# A helical minibinder on a Rhodococcus 2Fe-2S protein

The binder covered an acidic stretch of a 2Fe-2S iron-sulfur cluster-binding protein from Rhodococcus. On one side of this surface lay cysteine-bearing loops, and on the other a short helix with leucines set among glutamates and aspartates.

Target sequence: MTIINYMAQDGSNHSVRLSDGESLMRGALRAGVPGMVAECGGDLTCGTCHVYISEDWLDRAGTRTGDEEELLDLMEDVRNVSRLACQITVRDDMEGLTVVVANNE

Starting binder, 73 residues: SIPAIFRAMLREHPELRPLIRNHFKMYKRVHKDPRKLRFLIRLLRRIRRKYRHNRRFVRHLNMLIREMRAMLQ

This is the structural model for those sequences.
Amino acid sequence: MTIINYMAQDGSNHSVRLSDGESLMRGALRAGVPGMVAECGGDLTCGTCHVYISEDWLDRAGTRTGDEEELLDLMEDVRNVSRLACQITVRDDMEGLTVVVANNE
Amino acid sequence: SIPAIFRAMLREHPELRPLIRNHFKMYKRVHKDPRKLRFLIRLLRRIRRKYRHNRRFVRHLNMLIREMRAMLQ
């Protein structure tokens, strides 16, 4: 079990306990985190699970997959710290990882 | 035309409007870039498989894919 922190666009903060192997998208959906739209449910077809990784955590959040990178290229407001939350599987070394939920509307 | 197909889809599939609108926005951003347009076609094929039981929606997706492939010729 690993605690992930989601900062929503409305200013609310959500600390969610995730099981090993659960994606950051799934944890946010289960907890009702505002802005986690995730239209495709993690199929890499929509991009509406977009988050920004806090820079302190960038090294531990893993790197974009090739398909993730290509989908991000179709999207707006992408930054160096942008990830698709469905592509980040939680690990024990991510305890306290903080992400900002992008505008996914 | 492709925009006309998207607009028909928005009218005819109200429960899928967020999905349709999102991909229409992607199309508008990328349609002049053949590499990105090819990727958008692949995304639409995956969506078609997911919604394969919705015959009317599949018909619209087939129209989009055909028109987008024609742009790449």
């Amino acid at each position: 079990m690993t605690i992930i922190n989601y900062m929503a666009q409305d200013g609310s903060n959500h600390s969610v306990r995730l099981s090993d192997g659960e994606s950051l998208m799934r944890g946010a959906l289960r907890a009702g985190v505002p802005g986690m739209v995730a239209e495709c449910g993690g199929d890499l077809t929509c991009g509406t699970c977009h988050v920004y990784i806090s820079e302190d955590w960038l090294d531990r959040a893993g790197t974009r997959t090739g398909d993730e990178e290509e989908l991000l290229d179709l999207m707006e407001d992408v930054r160096n710290v942008s990830r698709l939350a469905c592509q980040i599987t939680v690990r024990d070394d991510m305890e306290g990882l903080t992400v900002v939920v992008a505008n996914n509307e | 035309s492709i925009p006309a197909i998207f607009r028909a889809m928005l009218r005819e599939h109200p429960e899928l409007r967020p999905l349709i609108r999102n991909h229409f926005k992607m199309y508008k951003r990328v349609h002049k870039d053949p590499r990105k347009l090819r990727f958008l076609i692949r995304l639409l094929r995956r969506i078609r498989r997911k919604y394969r039981h919705n015959r009317r929606f599949v018909r619209h997706l087939n129209m989009l894919i055909r028109e987008m492939r024609a742009m790449l010729q």

All structures and outcomes described here were computed, so each statement about binding is a prediction from a modeled interface rather than a measurement.

In the starting model, binder helices 2 and 3 lay across the target's loop from E39 to C46, its helical residues E70, L71, D73 and L74, and E76 just beyond. Each design was made from the best design so far and compared with it.

## Helix 4 and the middle of helix 3

The mutation F57->Y, in binder helix 4, was predicted to be strongly advantageous. Neither ring made a steady contact with the target. Elsewhere, binder F39 gained contact with target D73 and binder L40 with target L74, while binder K36 stopped resting against that leucine. The added hydroxyl may have shifted helix 3 indirectly, but the contacts did not establish a cause. Y57 was carried forward.

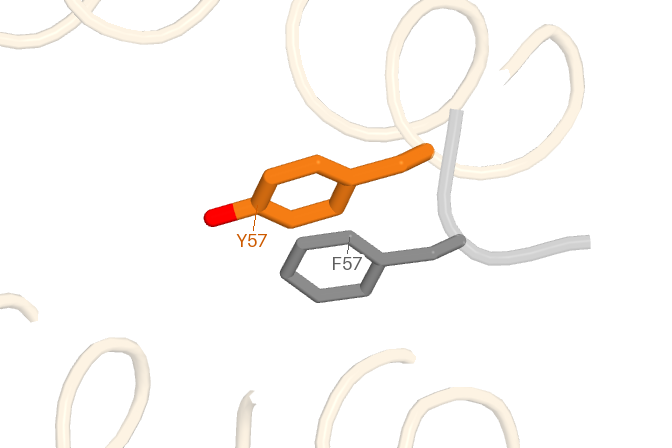
Binder mutation F57->Y, with the old side chain in gray and the new one in orange; target residues, blue in these close-ups, are too distant to appear here. Each close-up shows one of several predicted models, with close polar atoms joined by dashes; only those that persist from model to model count as bonds in the text.

In binder helix 3, L43->F was predicted to be severely damaging. Leucine had rested against target T45 and L71. Phenylalanine kept both and also reached target L74, but binder F39 lost its own contact with L74. The larger ring probably competed with its neighbor for space, so the new contact came at a price. L43 stayed.

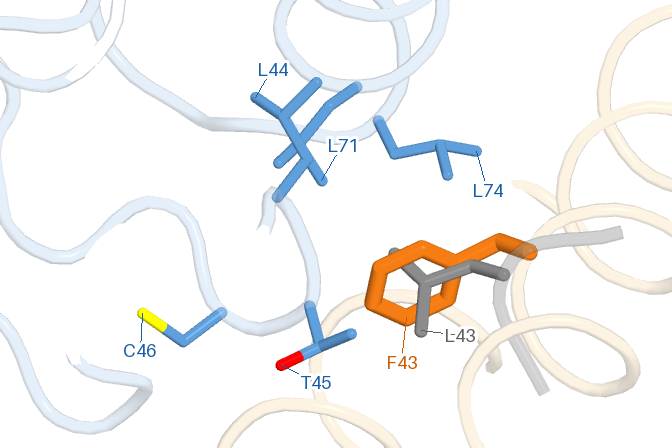
Binder mutation L43->F, with target L44, T45, C46, L71 and L74.

## The rim of helix 2 and the loop after it

The design with K25->I, in binder helix 2, was predicted to be deleterious. Lysine had only grazed target E105, and isoleucine had no lasting partner. So faint a contact explained little, although removing a positive charge near an acidic target could have weakened longer-range attraction. The mutation was dropped.

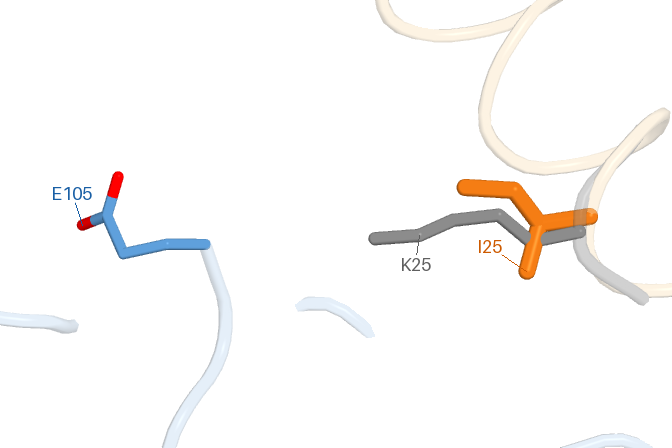
Binder mutation K25->I, with target E105.

H31->R, in the loop between binder helices 2 and 3, was predicted to be neutral. Neither histidine nor arginine engaged the target steadily, which suggested that extra positive charge was of little use at this spot. The best design so far kept H31.

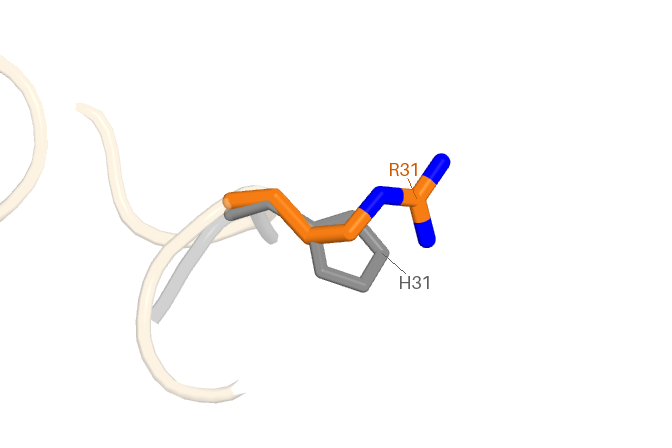
Binder mutation H31->R, with no target residue near enough to be drawn.

Back in binder helix 2, P18->Y was predicted to be damaging. Proline and tyrosine both lay against target E39, so the contacts left the result unexplained. Proline restricts the backbone and often suits the first turn of a helix, a property that tyrosine may have failed to replace. P18 was retained.

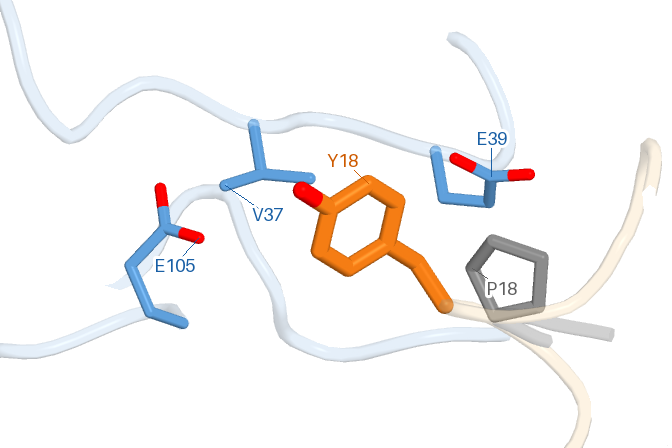
Binder mutation P18->Y, with target V37, E39 and E105.

## Helix 2 along the target's cysteine loop

Shortening a helix 2 side chain with N22->S was predicted to be strongly deleterious. Serine kept the hydrogen bond that asparagine had made to the backbone of target C46. Farther along, however, binder R29 lost its salt bridge to target E76 and its packing against target M75, and its hydrogen bond moved from the backbone of target L74 to that of M75. Binder P18 picked up target V37. The smaller residue may have let the helix settle less favorably, and it was not kept.

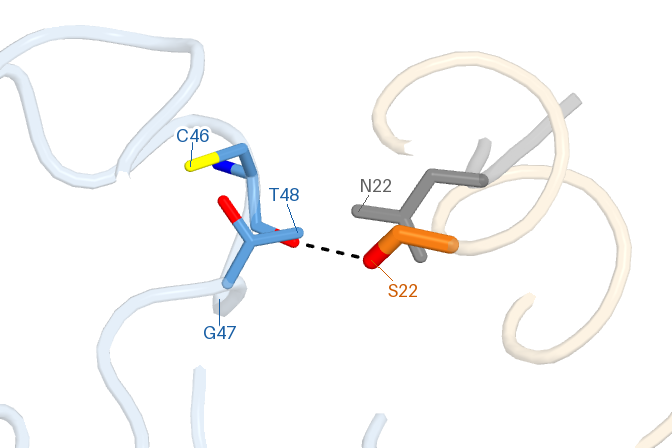
Binder mutation N22->S, with target C46, G47 and T48.

K25->R was predicted to be tolerated, with essentially no change. Arginine lacked even the lysine's fleeting contact with target E105. Since isoleucine had also lost that contact and had fared worse, positive charge or polarity seemed to matter more at binder position 25 than touching E105. K25 remained.

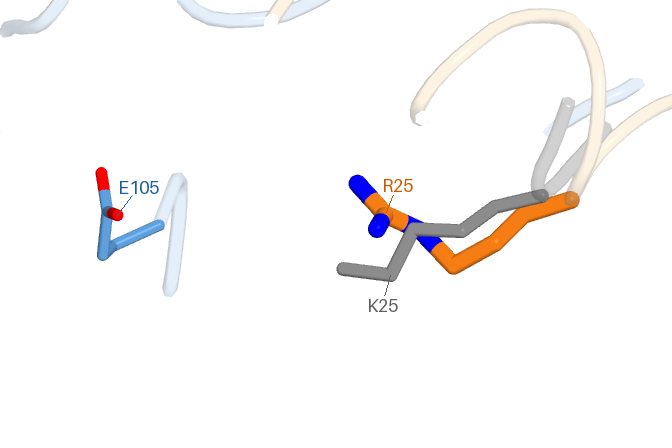
Binder mutation K25->R, with target E105.

The mutation N22->I was predicted to be highly beneficial. It gave up the hydrogen bond to the backbone of target C46 and instead nestled against target E39, C46 and T48. A branched nonpolar side chain apparently fitted this loop surface better than asparagine or serine, whose hydrogen bond may not have repaid the cost of taking a polar group out of water. I22 joined Y57 in the best design so far.

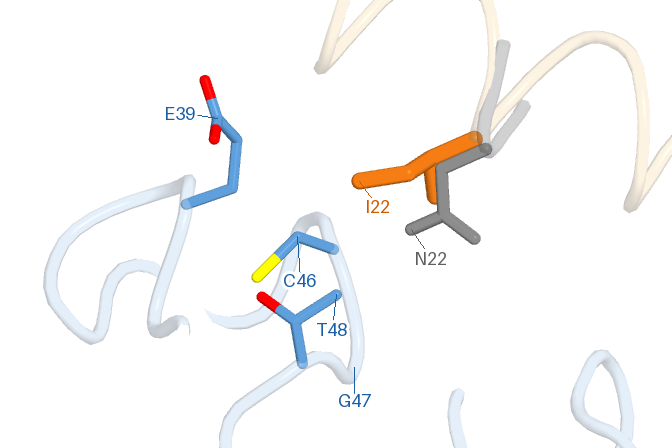
Binder mutation N22->I, with target E39, C46, G47 and T48.

## Helix 2, the connecting loop and the start of helix 3

One helical turn along, M26->E was predicted to be severely damaging. The binder's methionine had leaned on target L74, whereas the glutamate design could not be placed on the target with confidence, leaving its contacts unknown. A carboxylate was plausibly a poor partner for a leucine surrounded by acidic residues. The mutation was discarded.

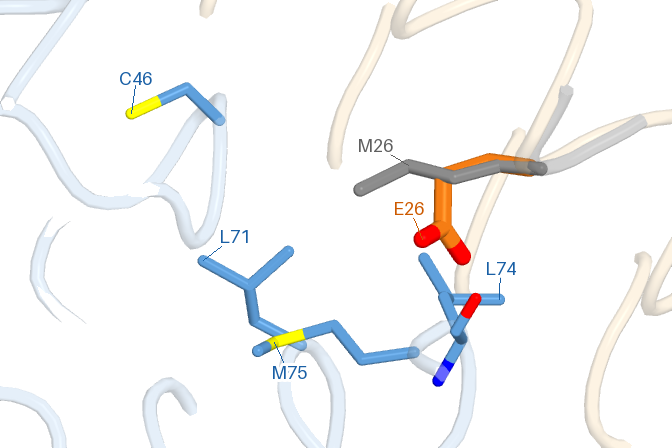
Binder mutation M26->E, laid onto the earlier design's pose, with target C46, L71, L74 and M75.

Reversing a charge in binder helix 3 with K36->E was predicted to be strongly deleterious. Lysine had lain against target D73 and hydrogen-bonded to its backbone, while glutamate only brushed target D73 and L74. Glutamate could not donate that hydrogen bond and was probably also repelled by the acidic helix. K36 stayed.

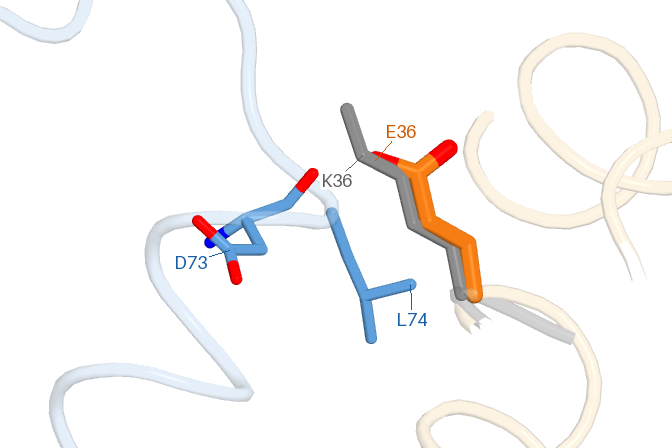
Binder mutation K36->E, with target D73 and L74.

The design carrying I22->F was predicted to be highly damaging. Isoleucine had fitted against target E39, C46 and T48, but with phenylalanine no reliable arrangement of the complex emerged. The rigid ring may have been the wrong shape for that space, though there were no trustworthy contacts to confirm this. I22 was kept.

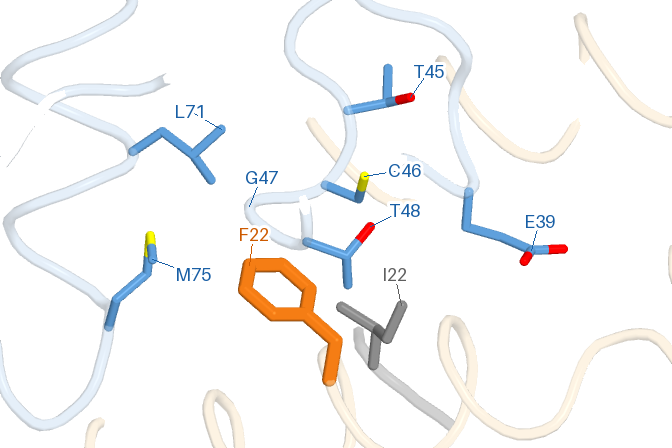
Binder mutation I22->F, with nearby target residues including E39, T45, C46 and T48.

In the binder's connecting loop, D33->Q was predicted to be neutral. Neither residue held a contact with the target. As at binder position 31, making the loop more positive had no evident effect, and D33 was left in place.

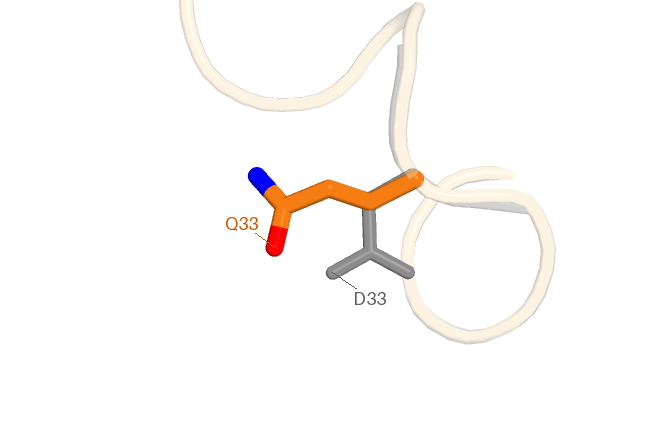
Binder mutation D33->Q, with no target residue within drawing distance.

## Between the target's loop and helix

Together, M26->F in binder helix 2 and I47->V in helix 3 were predicted to be advantageous. Where methionine had touched only target L74, phenylalanine spanned target C46, L71, L74 and M75, bridging the loop and the helix. Valine preserved the isoleucine's contact with target T45. The ring's broader nonpolar packing was a plausible source of the gain, but neither mutation was tried alone, so the credit belonged to the pair. Both were carried forward.

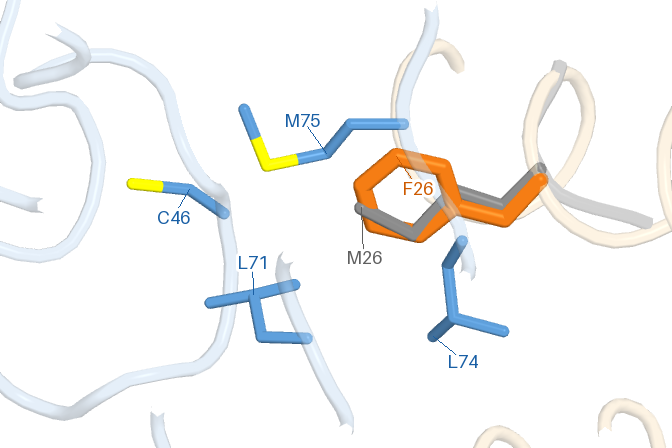
Binder mutation M26->F, with target C46, L71, L74 and M75.

The helix 3 pair F39->Y and L43->H was predicted to be severely deleterious. Tyrosine lay against target E70 and D73, as phenylalanine had. Histidine kept the leucine's contact with target T45, added a hydrogen bond to its backbone, and reached target L71 and L74. Meanwhile, binder L19 moved from target E39 to C46, and binder F26 lost contact with that cysteine. A ring at position 43 may again have disturbed its neighbors, this time also burying polar atoms, but the tyrosine's share could not be separated. Neither mutation was kept.

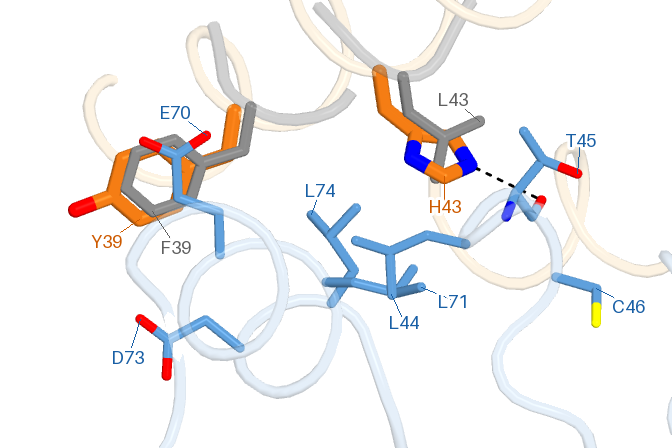
Binder mutations L43->H and F39->Y, with target L44, T45, C46, E70, L71, D73 and L74.

## Position 22 and helix 4

I22->Y was predicted to be damaging. In the best design so far, the binder's isoleucine touched target E39 and C46; tyrosine kept E39 but exchanged C46 for target T48. This fitted the idea that an aromatic ring sat poorly against the cysteine. The penalty was smaller than with phenylalanine, but binder positions 26 and 47 had changed in between, so the hydroxyl could not be credited. I22 remained.

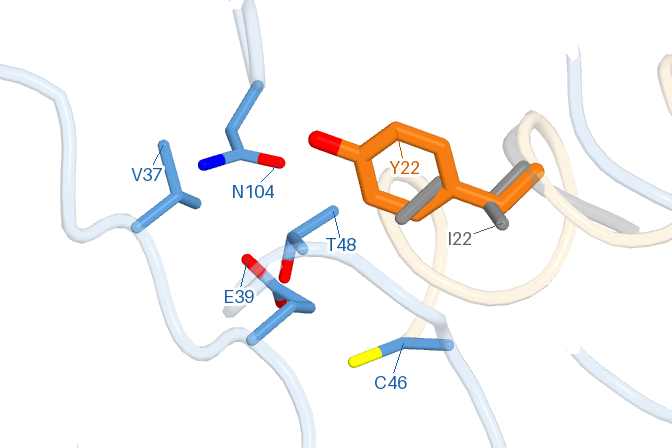
Binder mutation I22->Y, with target V37, E39, C46, T48 and N104.

Restoring two starting residues with I22->N and Y57->F was predicted to be strongly deleterious. Asparagine recovered its hydrogen bond to the backbone of target C46 in place of packing against target E39 and C46, and binder position 57 still had no steady partner. Binder P18 lost target E39, binder L40 lost target L74, binder F39 shifted from target D73 to L71, and binder R46 gained target T45. The result agreed with the earlier single mutations, without showing how much each reversal cost. I22 and Y57 were retained.

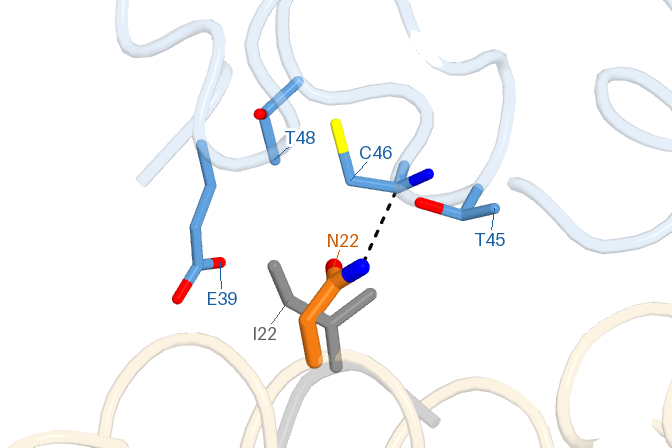
Binder mutation I22->N, with target E39, T45, C46 and T48.

## The interface as a whole

The best design overall carried N22->I, M26->F, I47->V and F57->Y. This combination was predicted to be strongly advantageous over the start, and its interface was modeled with confidence.

Final binder: SIPAIFRAMLREHPELRPLIRIHFKFYKRVHKDPRKLRFLIRLLRRVRRKYRHNRRYVRHLNMLIREMRAMLQ

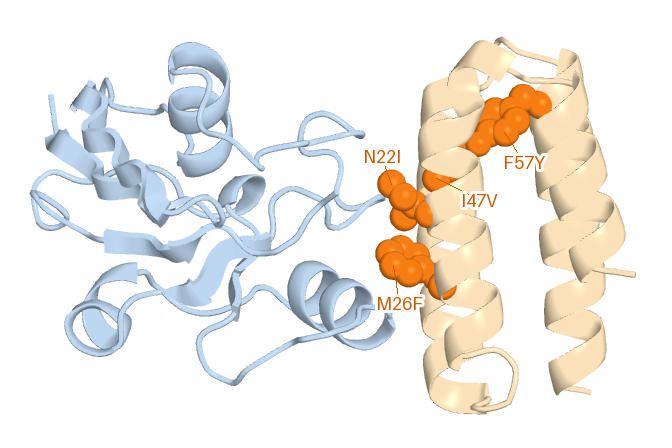
The whole final complex, with the target in pale blue, the binder in pale orange and the side chains that differ from the start as orange spheres.

The predictions favored a nonpolar center on the binder: isoleucine at 22 against target E39 and C46, leucine at 43 against target T45, and phenylalanine at 26 across target C46, L71, L74 and M75, tested together with valine at 47. They also favored tyrosine at 57, away from the interface, for reasons that stayed unclear.

Around that center, the favored design presented positive side chains. Binder K25, R35, R42 and K50 formed modeled salt bridges with target E76, D73, E70 and D43, respectively, and binder K36 lay against target D73. Binder H23, R29, R46 and K50 hydrogen-bonded to the target's backbone. Of these positions, only 25 and 36 were varied: the first accepted lysine or arginine, and the second preferred lysine to glutamate.

The predictions argued against glutamate at binder positions 26 and 36, small polar or aromatic residues at 22, phenylalanine at 43, the pairing of Y39 with H43, tyrosine at 18 and isoleucine at 25. Overall, they favored nonpolar side chains that fitted between the target's loop and helix without displacing their neighbors, surrounded by positive charges facing the acidic rim.